Student: The target is the core-binding domain of Staphylococcus aureus tyrosine recombinase XerC: MNHIQDAFLNTLKVERNFSEHTLKSYQDDLIQFNQFLEQEHLELNTFEYRDARNYLSYLYSNHLKRTSVSRKISTLRTFYEYWM

The starting minibinder is: QGPSNAFKILKDLRKIRRELIKKQYKIDMGEEEEEDEDEDEDEDEDEEEDLETLKGYVKYLKKQAKGGDPKYKQKLKDTEIEVKDLEEEIKEKQ

The predicted pose of the binder on its target:
């Protein structure tokens, strides 16, 4: 896990008072995202729109439902909002 | 200070999220099937038209959520966030 991702999760825990179940969900989403980045030879800061479209296809190819995909995209949005 | 492209990535992810929500609205209204595989199509975005559409979905969802179904309450929360984000993006261009 990247240090900035760890800081993000800690912020959610401390400042947003998220449950352990919710934090685990965010953590799992970031782990899966990191697997995609490694597979595509991308970094957090080189990730672009086309890569995001490819991430959708990646998730669907792993048999994720539309609602799960939507939630995982929301996690990424929240992370980049934090990092910004 | 985040990476130099973080703002662009954030806006791109917001666009994708809005596409997913607009698709859900069409499904809820019976205009598309839930298993429609065209979900991945990159759509041209008209921000003012999207805002009108999302606000309409908010109105629909508020009406449905009166029944207390947690499914509609979550959809309402998600859609209200996207309306706020899109309003901020439109304001930034003015």
């Amino acid at each position: 896990m990247n240090h900035i991702q760890d800081a993000f999760l800690n912020t959610l825990k401390v400042e947003r008072n998220f449950s352990e179940h919710t934090l685990k969900s965010y953590q799992d989403d970031l782990i899966q995202f990191n697997q995609f980045l490694e597979q595509e030879h991308l970094e957090l800061n080189t990730f672009e729109y086309r890569d995001a479209r490819n991430y959708l296809s990646y998730l669907y190819s792993n048999h994720l439902k539309r609602t799960s995909v939507s939630r995982k995209i929301s996690t990424l949005r929240t992370f980049y909002e934090y990092w910004m | 200070q985040g990476p130099s492209n973080a703002f662009k990535i954030l806006k791109d992810l917001r666009k994708i999220r809005r596409e997913l929500i607009k698709k859900q609205y069409k499904i809820d209204m019976g205009e598309e099937e839930e298993e429609d595989e065209d979900e991945d199509e990159d759509e041209d975005e008209d921000e003012e038209e999207d805002l009108e559409t999302l606000k309409g979905y908010v109105k629909y969802l508020k009406k449905q959520a009166k029944g207390g179904d947690p499914k509609y309450k979550q959809k309402l929360k998600d859609t209200e966030i996207e309306v706020k984000d899109l309003e901020e993006e439109i304001k930034e261009k003015q």

Tutor: All structures and outcomes here are computed predictions, with no experiment behind them.

Student: The first trial puts leucine in place of both Pro3 and Asp12 of the binder's first helix, which touch target Trp83 and Tyr49, respectively. What happens?

Tutor: It ranks about the same, so the starting design stays. Leu3 rests on target Met84, and Leu12 on target Glu48 and Tyr49. A charge at position 12 seems dispensable.

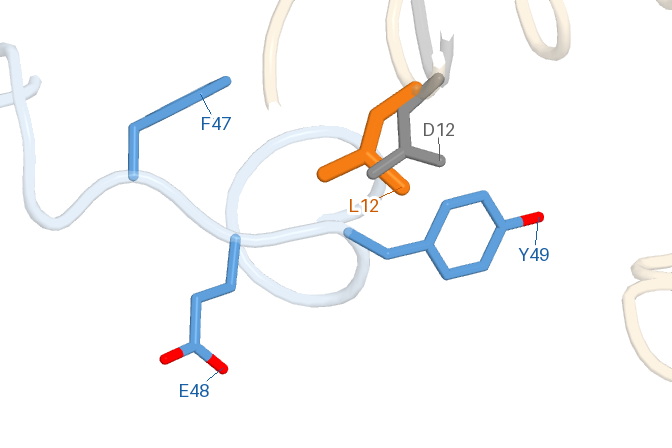
Leucine (orange) in place of Asp12 (gray), with target Phe47, Glu48 and Tyr49 (blue). These views use one predicted model apiece and draw its polar contacts as dashes; the text counts only contacts that most of the models share.

Student: What about valine in place of Pro3, and methionine in place of Asp42, a loop residue hydrogen-bonded to target Tyr49?

Tutor: The pair is predicted to be harmless, but is not kept. Val3 meets target Met84 and Met42 has no lasting contact, suggesting that the hydrogen bond matters little.

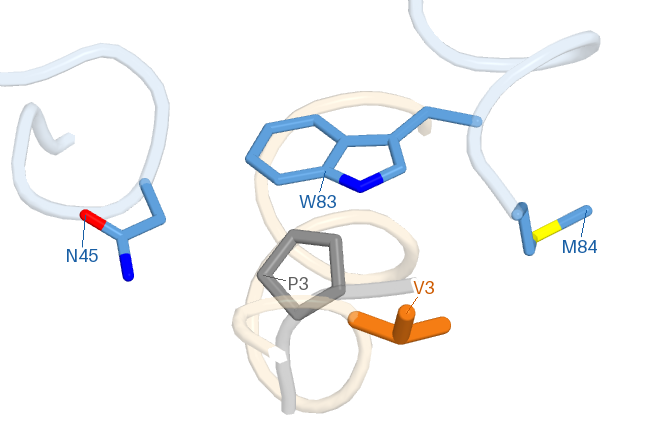
Valine in place of Pro3, with target Asn45, Trp83 and Met84.

Student: And methionine in place of Pro3, with proline in place of Leu13, which sits against target Leu76 and Tyr80?

Tutor: That ranks far lower, with no reliable placement on the target. Proline probably disrupts the middle of the first helix, though neither edit is isolated.

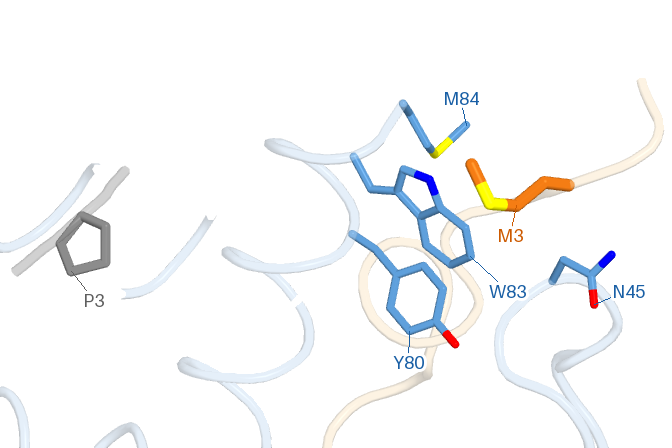
Methionine in place of Pro3, old binder overlaid on the new pose, with target Trp83 and Met84.

Student: Next is asparagine in place of Gln1, which grazes target Trp83, and glutamine in place of Glu19, which forms a salt bridge from the first helix to target Arg53.

Tutor: A slight predicted gain makes this the best design so far. Asn1 remains peripheral, while Gln19 hydrogen-bonds to target Tyr49 and Arg53. An amide both donates and accepts hydrogen bonds, which may suit that pair, but either edit could be responsible.

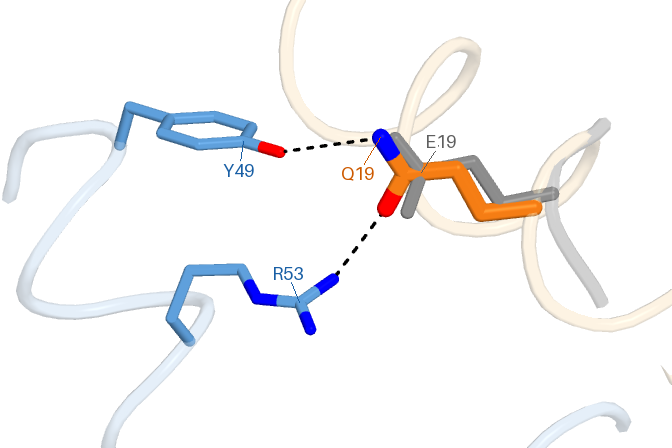
Glutamine in place of Glu19, with target Tyr49 and Arg53.

Student: What of leucine in place of Asn5 and glutamine in place of Arg14? Asn5 hydrogen-bonds to target Asn45's backbone; Arg14 touches target Arg77 and pairs with target Glu81.

Tutor: The design is less likely to bind, by the model. Leu5 only brushes target Asn45, and Gln14 keeps the arginine contact without the salt bridge. Either lost polar link could explain it.

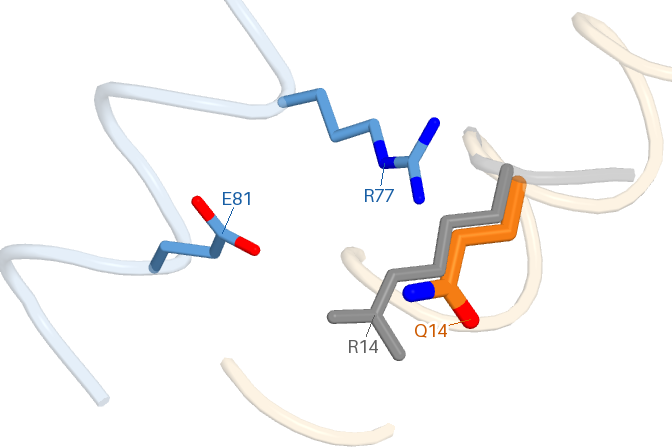
Glutamine in place of Arg14, with target Arg77 and Glu81.

Student: How does serine in place of Gly2 fare, where the binder's tip skims target Trp83?

Tutor: The rank holds steady, so glycine stays. Ser2 hydrogen-bonds to target Trp83's backbone and touches target Met84, but these edge contacts apparently add little.

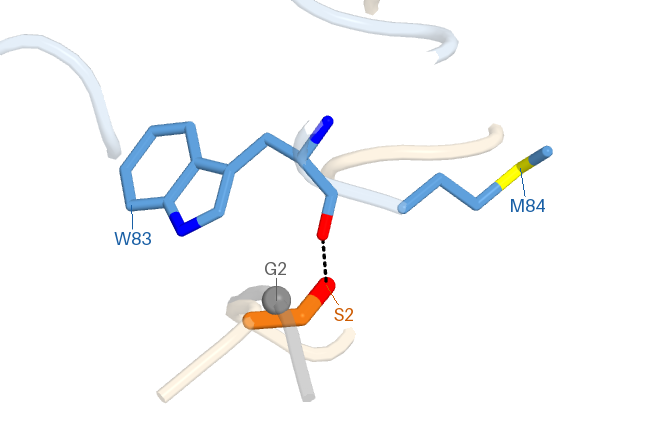
Serine in place of Gly2, with target Trp83 and Met84.

Student: And tyrosine in place of Gln19, the partner of target Tyr49 and Arg53?

Tutor: That edit is predicted to be harmful. Both hydrogen bonds vanish, and Tyr19 hardly reaches target Arg53. The bulky ring probably cannot match the amide's geometry.

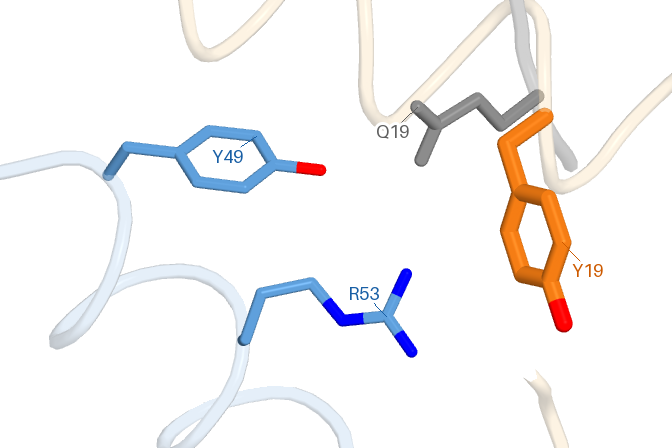
Tyrosine in place of Gln19, with target Tyr49 and Arg53.

Student: What about valine in place of Leu13, now against target Leu76, Arg77 and Tyr80?

Tutor: The predicted loss is large, and the binder's placement becomes uncertain. Valine is also hydrophobic, but shorter and less suited to helices, so this site likely needs leucine's reach and shape.

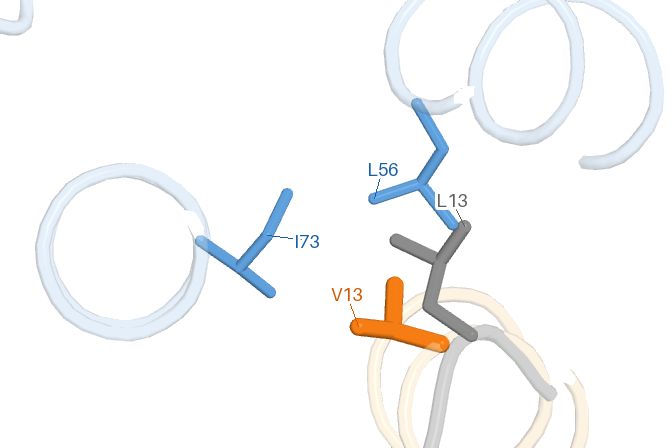
Valine in place of Leu13, old binder overlaid on the new pose, with target Leu56 and Ile73.

Student: Now comes threonine in place of Ile9, which lies on target Phe47 and Tyr80, with asparagine in place of Gln24, which grazes target Arg66 and Thr67.

Tutor: This ranks slightly lower. Thr9 keeps both aromatic contacts and hydrogen-bonds to target Phe47's backbone, while Asn24 bonds to target Arg66. Packing lost elsewhere along the first helix may outweigh those additions.

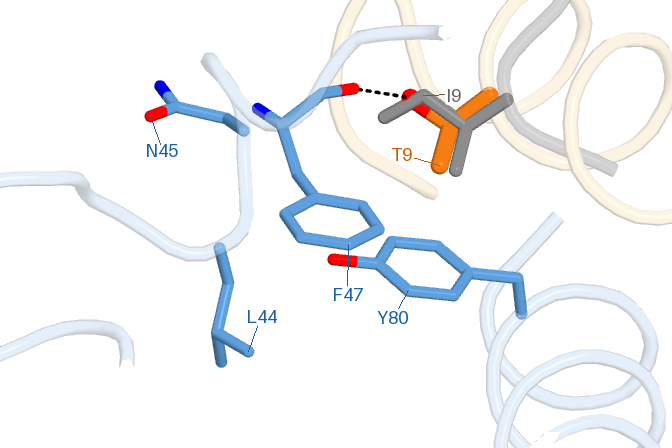
Threonine in place of Ile9, with target Phe47 and Tyr80.

Student: And asparagine in place of Pro3, currently against target Asn45 and Trp83, with isoleucine in place of Lys71, a third-helix residue without steady target contact?

Tutor: Little predicted change results, and neither is kept. Asn3 meets target Met84 and Ile71 finds no partner. Position 3 appears tolerant.

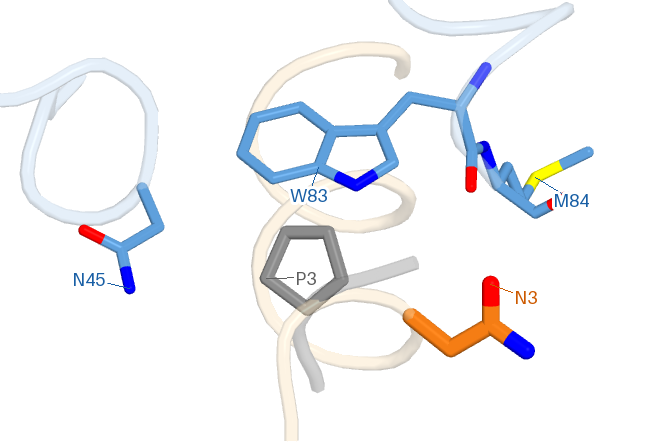
Asparagine in place of Pro3, with target Asn45, Trp83 and Met84.

Student: What if serine in place of Gly2 comes with glutamate in place of Ile81, on the third helix? The old residues just brush target Trp83 and Arg77, respectively.

Tutor: The design ranks slightly higher, and both edits carry forward. Ser2 skims target Asn45, and binder Glu81 skims target Arg77. Since serine alone changes little, the acid may help through attraction to that arginine.

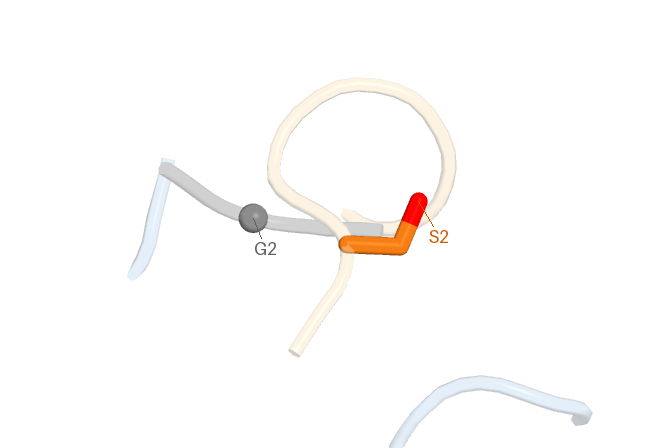
Serine in place of Gly2, old binder overlaid on the new pose, with no target residue close enough to draw.

Student: Next is proline in place of Leu13, with valine in place of Ile16. Leu13 has its same three partners; Ile16 touches target Tyr49, Ala52, Arg53 and Leu56.

Tutor: By the model, this is far less likely to bind. No dependable pose emerges, as with earlier replacements of Leu13, so the effect of Val16 cannot be separated.

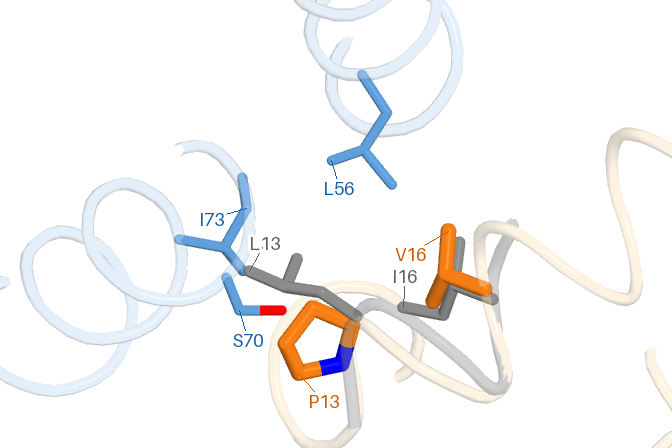
Proline in place of Leu13 and valine in place of Ile16, old binder overlaid on the new pose, with target Leu56, Ser70 and Ile73.

Student: How about asparagine in place of Pro3, now without a steady partner, plus threonine in place of Ile9, which touches target Asn45, Phe47 and Tyr80?

Tutor: Together they are predicted to be helpful, giving the best design so far. Asn3 grazes target Trp83 and Met84, Thr9 again adds its bond to target Phe47's backbone, and binder Ile16 gains target Ile73. Neither edit brings a gain in its earlier pairing, so context seems to matter.

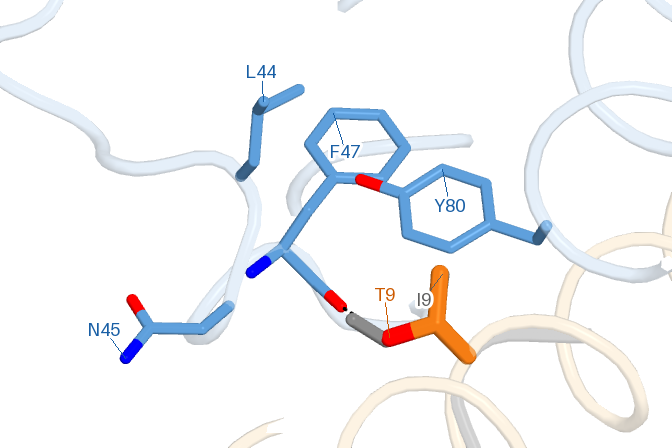
Threonine in place of Ile9, with target Asn45, Phe47 and Tyr80.

Student: And serine in place of Glu82, which forms a salt bridge from the third helix to target Arg77?

Tutor: It ranks higher and is kept. Ser82 has no stable target contact, so its contacts do not explain the gain. Binder Glu81 and Asp85 both pair with that arginine, perhaps making another acid superfluous.

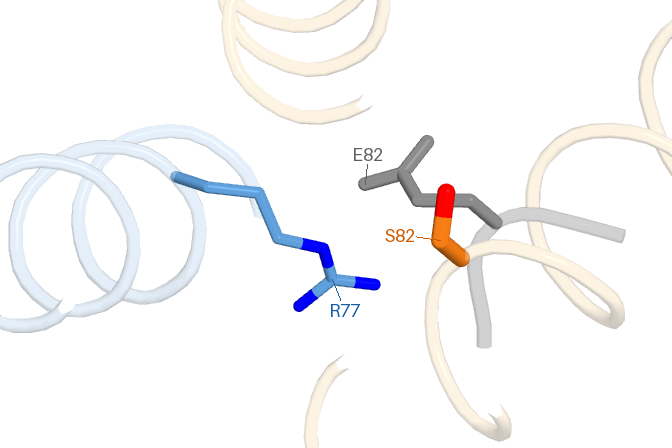
Serine in place of Glu82, with target Arg77.

Student: What about lysine in place of Ser2, which now skims target Trp83, and serine in place of Asp12, which touches target Tyr49 and hydrogen-bonds to its backbone?

Tutor: The ranking hardly moves, so neither carries forward. Lys2 has no lasting partner, while Ser12 preserves both interactions, again suggesting that the charge is optional.

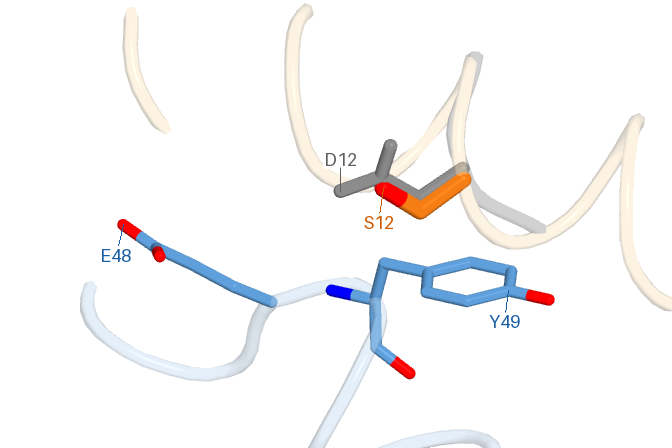
Serine in place of Asp12, with target Glu48 and Tyr49.

Student: And glutamate in place of Leu13, with serine in place of Arg17? Leu13 still contacts target Leu76, Arg77 and Tyr80; Arg17 hydrogen-bonds to target Ser74, near target Arg77.

Tutor: A large predicted loss follows, with no trustworthy pose. Burying a charge at leucine's site is probably costly, though losing Arg17 may contribute.

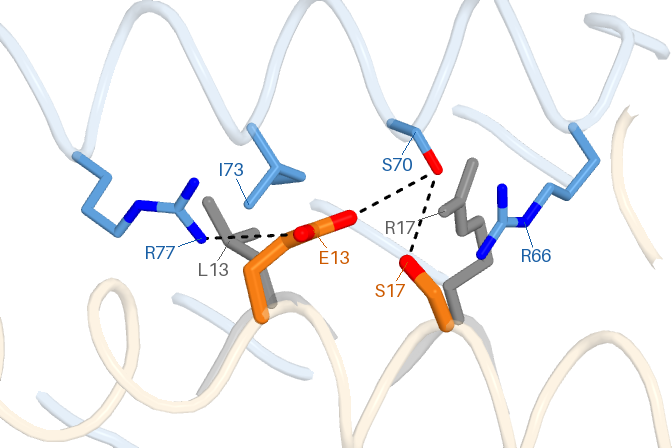
Glutamate in place of Leu13 and serine in place of Arg17, old binder overlaid on the new pose, with target Ser70, Ile73 and Arg77.

Student: What of leucine in place of that same Arg17, with glutamate in place of Asp36, a loop residue lacking steady target contact?

Tutor: It ranks far lower and cannot be placed reliably. Losing the bond to target Ser74 seems a likelier cause than lengthening a free acid, but the edits are not separated.

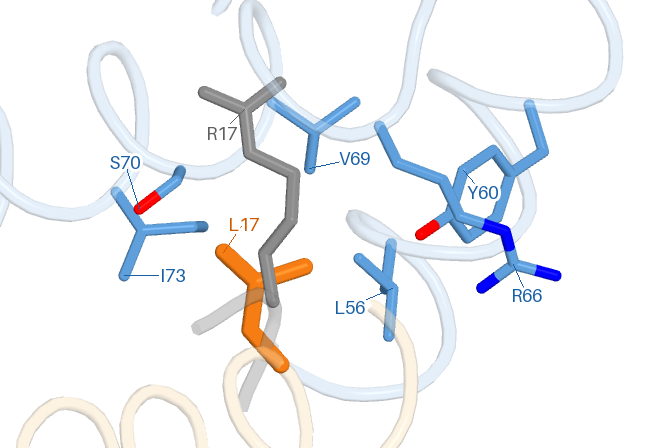
Leucine in place of Arg17, old binder overlaid on the new pose, with target Val69, Ser70 and Ile73.

Student: Which design is best overall?

Tutor: The one carrying Asn1, Ser2, Asn3, Thr9, Gln19, Glu81 and Ser82. It ranks far higher than the start, with a confidently predicted interface: NSNSNAFKTLKDLRKIRRQLIKKQYKIDMGEEEEEDEDEDEDEDEDEEEDLETLKGYVKYLKKQAKGGDPKYKQKLKDTEESVKDLEEEIKEKQ

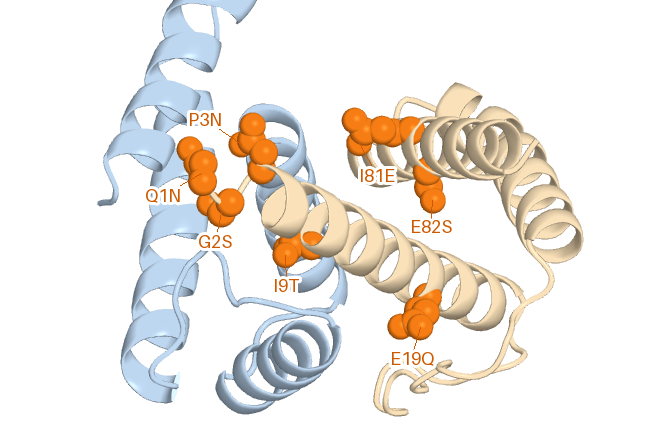
The final complex, target pale blue and binder pale orange, with side chains that differ from the start as orange spheres.

Student: So what does this target want from a binder?

Tutor: The predictions favor a helix laying hydrophobic Ala6, Phe7, Leu10, Leu13, Ile16 and Leu20 along the target's helices, with the clearest evidence for Leu13. Polar binder residues flank that stripe: Asn5 and Thr9 bond to the target's backbone, Arg17 to its Ser74, and Gln19 to its Tyr49 and Arg53. Binder acids at 38, 40, 81 and 85 meet target arginines, although serine outranks glutamate at 82. Binder positions 2, 3 and 12 tolerate variety.

The predictions disfavor valine at binder position 13 and tyrosine at 19. On evidence from paired edits only, they also argue against proline or glutamate at 13, replacing Arg17, and removing Asn5 and Arg14 together.